A nanobody against a DUF433 domain-containing protein

A surface that mixes aromatic rings with acidic and polar side chains poses a double problem. A binder has to cover the nonpolar groups, yet any polar group that it shields from water needs a new partner. The site considered here, on a DUF433 domain-containing protein from a Chloroflexota bacterium, is such a surface. Every structure and outcome described below comes from computational prediction, and none has been measured.

The target sequence is: MLVFEKEQVPLHYDKYGAVRVIGSRVTLDTIVSFFEQGESPEEIVDGFPTLRRADVYAIVSYYLKNKTAVRAYLREREKRAKTLRKKVETRSNTRDLKKRLLARQTAK

The starting nanobody sequence is: QVQLQESGGGLVQAGGSLRLSCAVSGITFSILSMYWYRQAPGKQRELVAIIRDDGSTAYADSAKGRFTISRDNTKNTVYLQMDNLKPEDTAVYYCNAKSSKYRYWGQGTQVTVSS

Modelled complex:
Amino acid sequence: MLVFEKEQVPLHYDKYGAVRVIGSRVTLDTIVSFFEQGESPEEIVDGFPTLRRADVYAIVSYYLKNKTAVRAYLREREKRAKTLRKKVETRSNTRDLKKRLLARQTAK
Amino acid sequence: QVQLQESGGGLVQAGGSLRLSCAVSGITFSILSMYWYRQAPGKQRELVAIIRDDGSTAYADSAKGRFTISRDNTKNTVYLQMDNLKPEDTAVYYCNAKSSKYRYWGQGTQVTVSS
């Protein structure tokens, strides 16, 4: 006899507030980012060896059903990441300026 | 025959930078999605970054904020700029291309980051 119960999404908050896949270090951010770039759940599974196929499909399904909440979560993550990058960039002014000048000369 | 040739690997100290290149021949480059993968000793291959034909990108958690993928369609080349390198970035880095029908792999270039 088949039983139809609600399955828990295989996600958890780490101690720093990032949402990660249970059993892996891969973040929800990464899965959603690759999915939004057109990678299928199968392609995402193939790209991250610590991920289980069923988990990736469950997470993509969760994202598709909860886009507003997930997008809000991702926006807050990006805002925090921007703030942290600015603090790091201002700590070593001379070395950072030289590094940025070299990066601009080699980047295209 | 389609060929992908990586270059730019080598030995670098932690905190240093490397720029990998992958030259593509034998196929129309401008329509390809291009990928960088890596495989550390004793580990399975993992995805690092993607750049689509329209220039849009995505990065694995380990690469975000440190690595930059880019492409030059006039030179049929994809690049991976790797900054603030760490010993755990030590791996063979593989270029990969996806067309509508096939995936193509390069031979890999070794990156070794010493502490």
């Amino acid at each position: 006899m088949l039983v139809f119960e609600k399955e828990q999404v295989p996600l958890h908050y780490d101690k720093y507030g990032a949402v990660r896949v249970i059993g892996s270090r891969v973040t929800l951010d990464t899965i959603v980012s690759f999915f939004e770039q057109g990678e299928s759940p199968e392609e995402i599974v193939d790209g991250f060896p610590t991920l289980r196929r069923a988990d990736v499909y469950a997470i993509v399904s969760y994202y598709l059903k909860n886009k507003t909440a997930v997008r809000a979560y991702l926006r807050e993550r990006e805002k925090r990441a921007k703030t942290l990058r600015k603090k790091v960039e201002t700590r070593s002014n001379t070395r950072d300026l030289k590094k940025r000048l070299l990066a601009r000369q080699t980047a295209k | 025959q389609v060929q992908l040739q990586e270059s730019g690997g080598g030995l670098v100290q932690a905190g240093g930078s490397l720029r990998l290149s992958c030259a593509v021949s034998g196929i129309t480059f401008s329509i390809l999605s291009m990928y960088w993968y890596r495989q550390a000793p004793g580990k399975q291959r993992e995805l690092v970054a993607i750049i689509r034909d329209d220039g849009s990108t995505a990065y694995a958690d380990s690469a975000k904020g440190r690595f930059t993928i880019s492409r030059d369609n006039t030179k049929n080349t994809v690049y991976l700029q790797m900054d603030n390198l760490k010993p755990e970035d030590t791996a063979v880095y593989y270029c990969n291309a996806k067309s509508s029908k096939y995936r193509y792999w390069g031979q890999g270039t070794q990156v070794t980051v010493s502490s």

Residues are numbered sequentially along each chain, without an antibody numbering scheme. In the starting model, binder L47 lies against target F34, G47 and F48, and its backbone hydrogen-bonds to that of G47. Binder I50 and A58 also meet F34, binder A60 rests on F48, and binder Q44 and E46 lean on target P49. Among the polar contacts, binder D61 hydrogen-bonds to target T27 and T30, while the binder's CDR loops engage target Q37, E39 and E43.

Each candidate carries a single swap in the binder and is compared with the template, the best design up to that point. The starting nanobody is the first template.

The first candidate changes R to L at position 52, in CDR2, and is predicted to be very damaging. The arginine lies against target Q37 and hydrogen-bonds to its backbone. With leucine, the nanobody has no reliable placement on the target. A leucine side chain cannot donate a hydrogen bond, which may account for part of the loss.

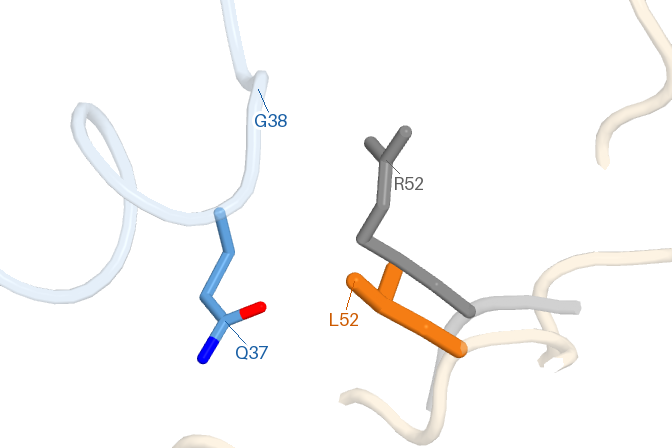
R to L at position 52 beside target Q37 and G38, with the old side chain in gray, the new one in orange and target residues in blue. These views use one predicted model apiece and draw its polar contacts as dashes; the text counts only contacts that most of the models share.

Swapping S to Y at position 56, also in CDR2, is expected to hurt. The serine hydrogen-bonds to target Q37, whereas the tyrosine variant gives no dependable model of the complex. Both side chains carry a hydroxyl, but tyrosine holds it at the far end of a rigid ring, probably too far out to make the same bond.

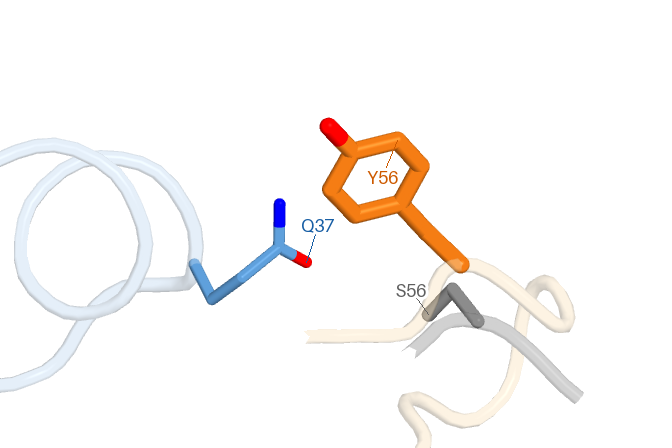
S to Y at position 56, with target Q37.

For T to F at position 28, in CDR1, the predicted effect is strongly negative. The threonine has no consistent contact with the target, and the way the variant would sit is uncertain. The contacts do not explain this result.

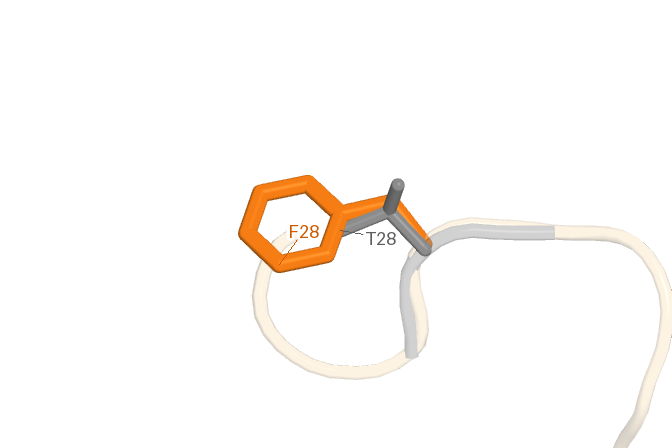
T to F at position 28, overlaid on the template's pose, with no target residue near enough to draw.

A swap of T to I at position 57, in CDR2, is predicted to be highly damaging. The threonine only grazes target Q37, yet with isoleucine no trustworthy arrangement emerges. So light a contact explains little, although exchanging a hydroxyl for extra hydrocarbon may disturb this stretch of CDR2, where binder S56 and A58 both touch the target.

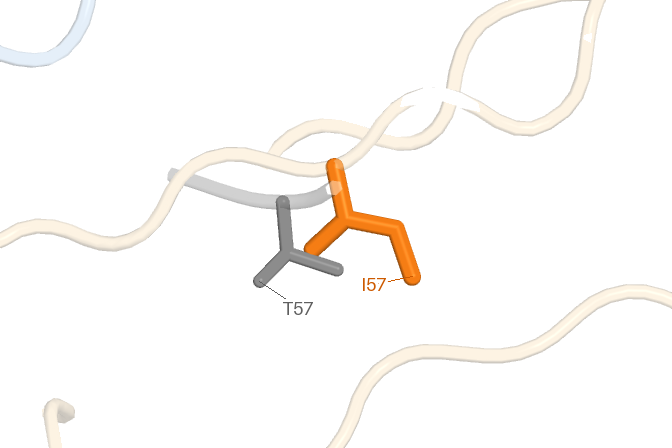
T to I at position 57, with no target residue close enough to show.

Changing R to K at position 103, in CDR3, is expected to hurt a great deal. The arginine forms a salt bridge with target E43, and the lysine variant cannot be placed with confidence. Since the positive charge is preserved, charge alone appears insufficient. Arginine's longer reach and its flat guanidinium group, which can donate hydrogen bonds in several directions, may be what this acidic region requires.

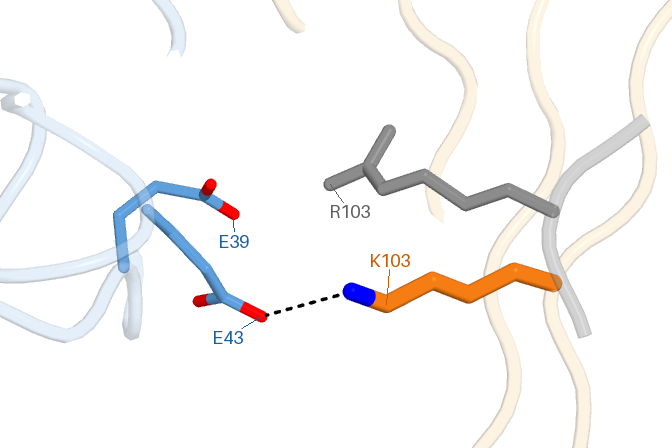
R to K at position 103, with target E39 and E43.

The candidate with A to L at position 58, in CDR2, has a large negative predicted effect. The alanine methyl group sits against S33 and F34 on a target helix. Leucine leaves the geometry of the complex unresolved. The likely reason is lack of room: where a methyl group already spans the gap, a larger side chain can hold the surfaces apart, however well its chemistry suits an aromatic neighbor.

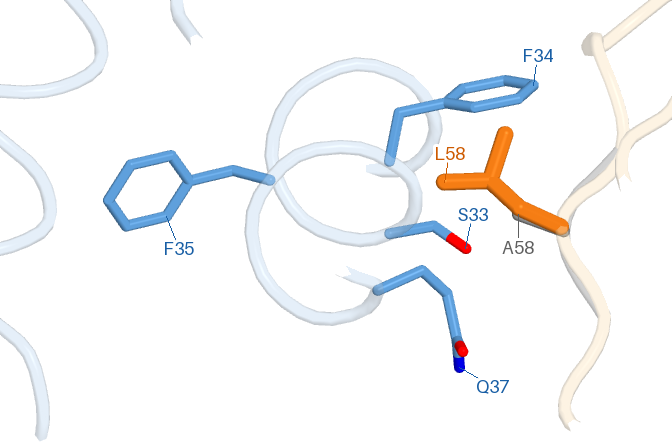
A to L at position 58, overlaid on the template's pose, with target S33, F34, F35 and Q37.

Back at position 57, T to S is predicted to be advantageous. Serine brushes target Q37 just as lightly as threonine does, so no new contact accounts for the gain. Taken with the isoleucine result, this suggests a preference for a small polar residue without a branch next to the backbone, perhaps because it lets CDR2 settle more easily. This candidate becomes the template.

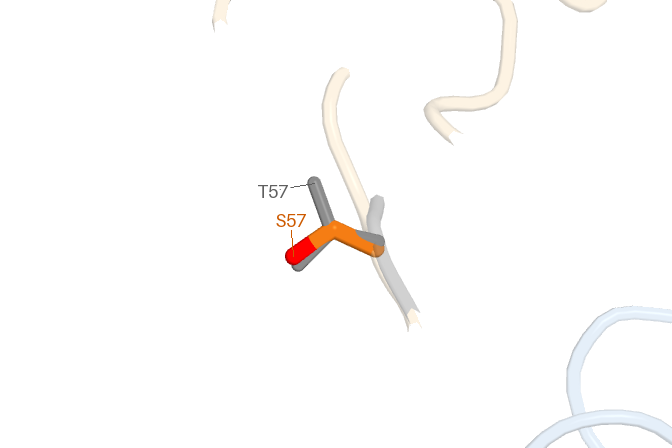
T to S at position 57, with no target residue within drawing range.

Swapping D to R at position 53, in CDR2, is expected to hurt. Neither the aspartate nor the arginine keeps up a contact with the target, so the cause is not visible at the interface. Adding positive charge is evidently no general recipe, even against a site that contains glutamates. The template keeps D53.

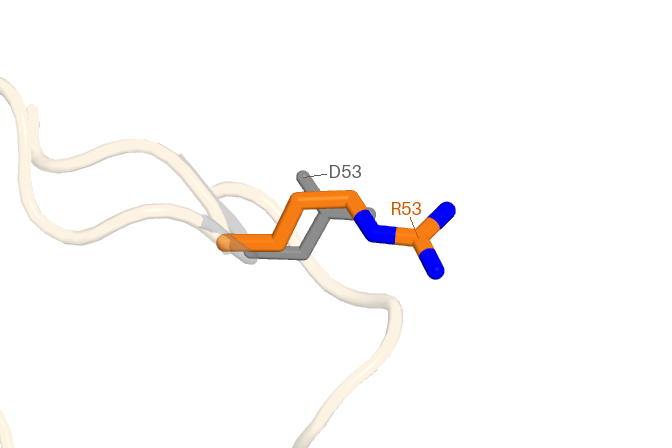
D to R at position 53, with no target residue near enough to appear.

A change of Y to R at position 59, at the end of CDR2, is predicted to be tolerated, with no clear gain or loss. Tyrosine and arginine alike only skim target T30 and F34. That such different side chains fare similarly suggests that the position contributes little to recognition. The swap is not carried forward.

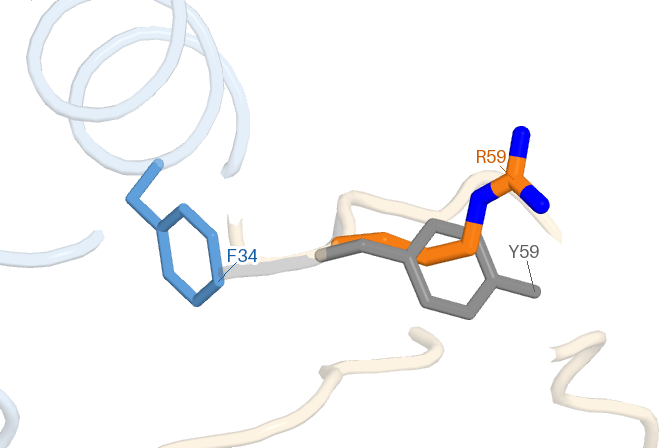
Y to R at position 59, with target F34.

With Y to W at position 35, in CDR1, the predicted effect is sharply negative. The tyrosine rests against target E39 and hydrogen-bonds to it, while the tryptophan variant finds no convincing fit. Tryptophan both removes the hydroxyl and widens the ring system, and this candidate alone cannot separate the two changes.

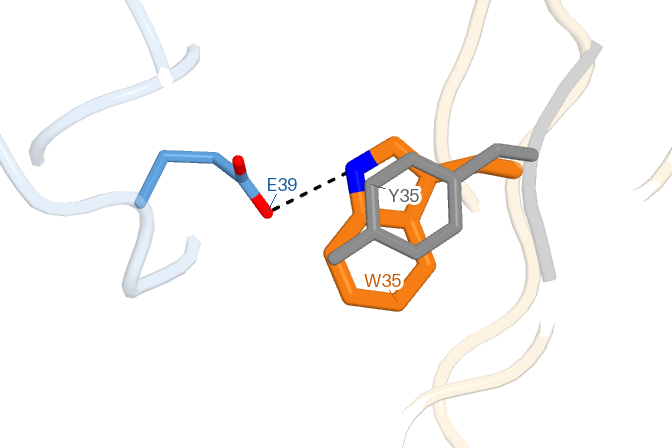
Y to W at position 35, with target E39.

At the same site, Y to A at position 35 is expected to make little difference. Alanine gives up the hydrogen bond and the packing against target E39 and has no lasting contact of its own. The tyrosine's contacts therefore seem dispensable in this template, and the trouble with tryptophan is more plausibly its bulk. A hydrogen bond can be worth little overall when water is able to replace it. The template retains Y35.

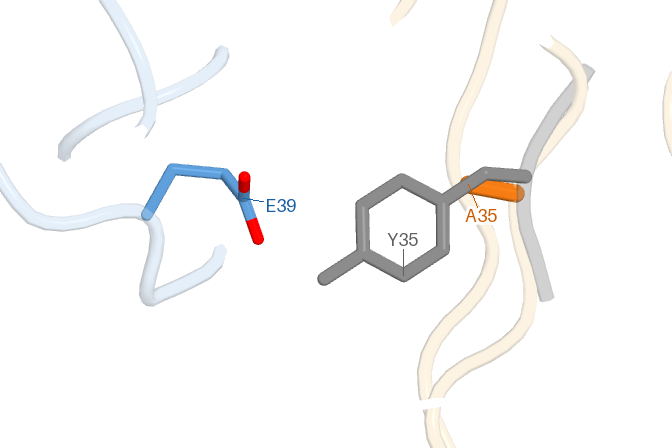
Y to A at position 35, with target E39.

The swap of K to G at position 98, in CDR3, is predicted to be severely damaging. The lysine forms a salt bridge with target E43, and with glycine the nanobody has no well-defined position on the target. Loss of the charge pair is a natural explanation, though glycine also makes the backbone more flexible and may loosen the loop.

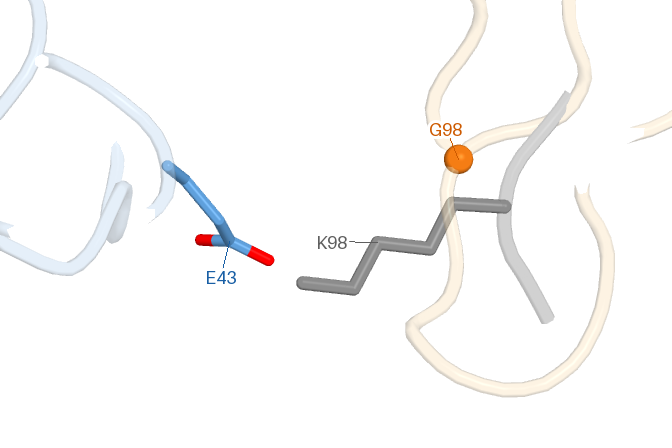
K to G at position 98, overlaid on the template's pose, with target E43.

Changing D to S at position 54, in CDR2, is expected to help. Neither residue makes a persistent contact with the target, so any explanation is indirect. Removing a negative charge may ease repulsion from the acidic site, or serine may better suit the shape of the loop. S54 joins S57 in the template.

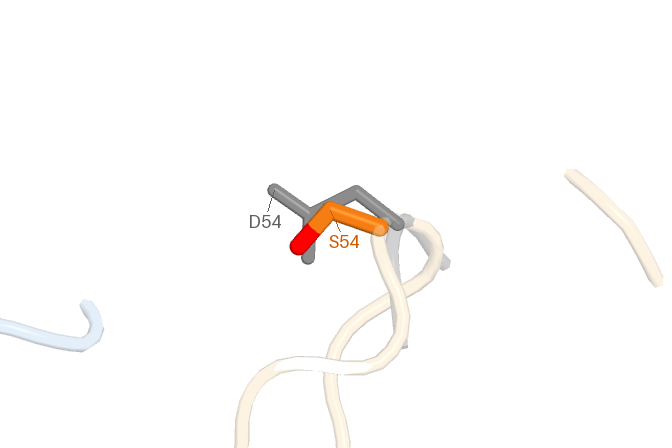
D to S at position 54, with no target residue close enough to draw.

For S to K at position 33, in CDR1, the predicted effect is positive. The binder's serine has no regular partner on the target, but lysine reaches far enough to form a salt bridge with target E39 and a hydrogen bond to the backbone of target Q37. Meanwhile, binder R103 loses a salt bridge that it makes with E39 in the template, though it still pairs with target E43. The trade appears favorable, perhaps because the lysine's ammonium group satisfies a carboxylate and a backbone carbonyl together. K33 is carried into the template.

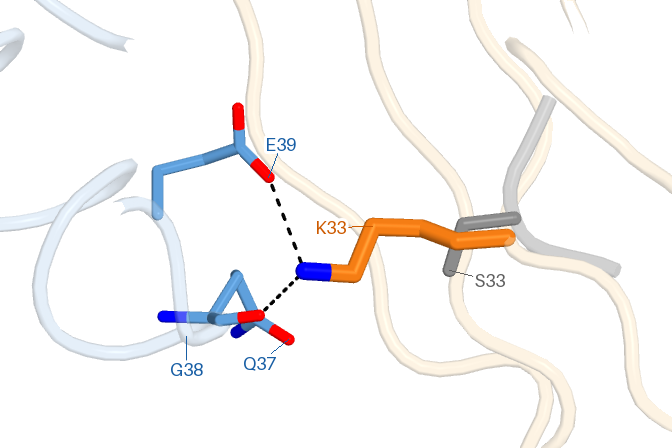
S to K at position 33, with target Q37, G38 and E39.

Swapping Y to I at position 102, in CDR3, is predicted to be tolerated, leaving the design about level with the template. Neither side chain stays in contact with the target, which may be why the aromatic ring is not missed. The template keeps Y102.

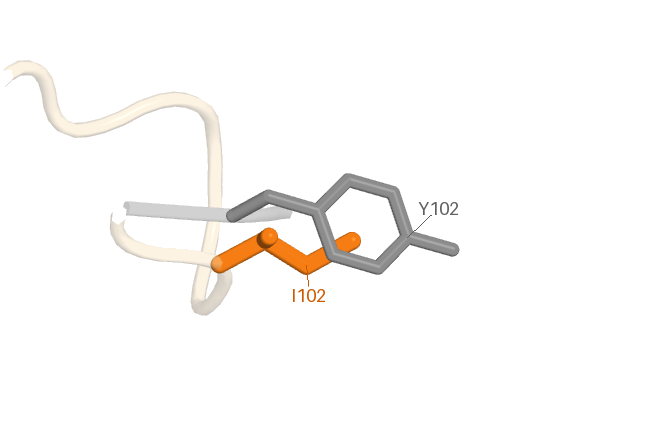
Y to I at position 102, with no target residue near enough to show.

Tried again on this newer template, R to L at position 52 is expected to hurt. Here the arginine lies against target Q37 without its earlier hydrogen bond, and leucine lies against the same residue. The penalty is smaller than before and the complex can still be modeled, possibly because binder K33 now holds the Q37 backbone. The contacts do not show why arginine remains preferable, but its charge may suit the acidic surroundings in both templates. R52 stays.

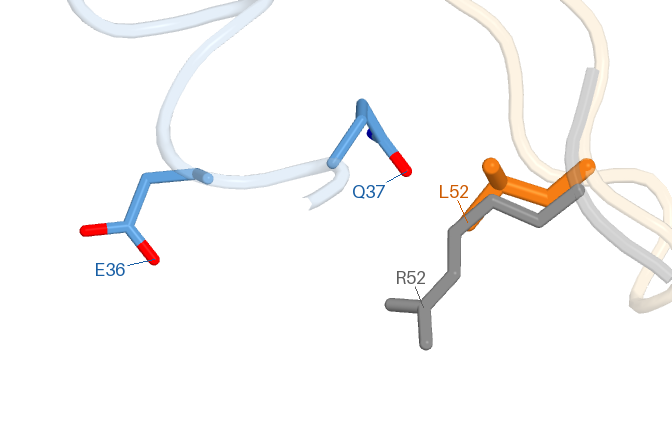
R to L at position 52, with target E36 and Q37.

A swap of I to K at position 50, in CDR2, is predicted to be damaging. The isoleucine rests against target F34, Q37 and E39. Lysine still lies along F34 and E39, and adds a salt bridge to E39 and a hydrogen bond to the Q37 backbone. Elsewhere, binder A58 gains a contact with Q37, but binder K33 loses its salt bridge with E39. The two lysines seem to compete for the same partners, and a charged group may be a poorer neighbor for the F34 ring. The template retains I50.

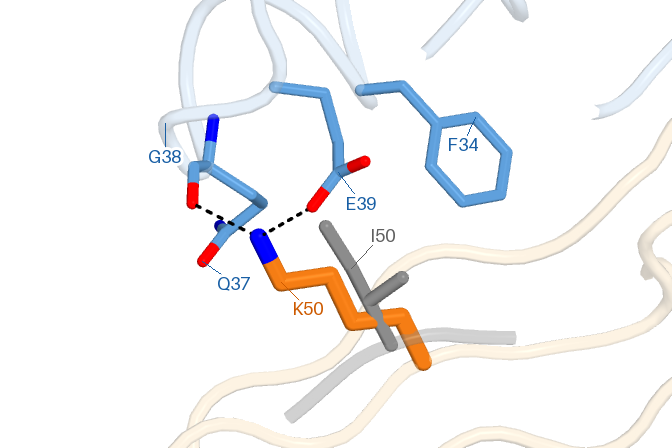
I to K at position 50, with target F34, Q37, G38 and E39.

The best design overall carries three swaps: S to K at position 33, D to S at position 54 and T to S at position 57. Their combined predicted effect is strongly positive relative to the starting nanobody, and the interface is modeled with moderate confidence.

The final sequence is: QVQLQESGGGLVQAGGSLRLSCAVSGITFSILKMYWYRQAPGKQRELVAIIRDSGSSAYADSAKGRFTISRDNTKNTVYLQMDNLKPEDTAVYYCNAKSSKYRYWGQGTQVTVSS

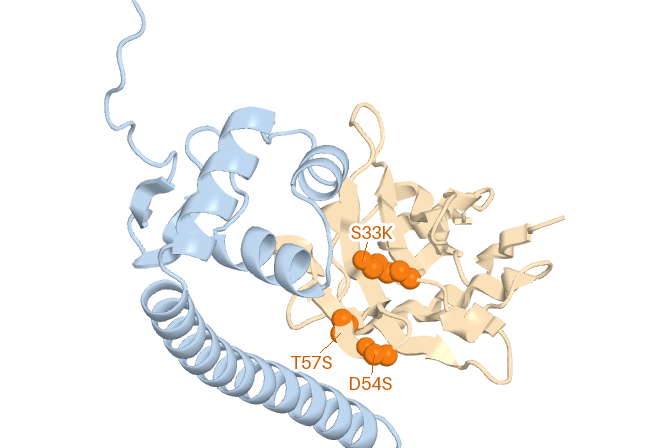
The whole final complex, with the target in pale blue, the binder in pale orange and the side chains that differ from the start as orange spheres.

Against this target, the predictions favor nonpolar cover for the aromatic rings and precisely placed positive charges for the glutamates. Binder L47, I50, A58 and A60 cover target F34 and F48, while binder D61 bonds to target T27 and T30. Of these, only positions 50 and 58 are varied, with isoleucine preferred to lysine and alanine to leucine. On the acidic side, the favored arrangement is lysine at binder position 33 for target E39, with lysine at 98 and arginine at 103 for target E43. Around target Q37, the predictions favor arginine at binder position 52 and serine at 56, with serines nearby at 54 and 57.

The changes expected to hurt are added bulk at binder positions 28, 35, 56, 57 and 58, replacement of the basic residues at 52, 98 and 103, and extra positive charge where it has no partner, as at 53, or where the partner is already taken, as at 50.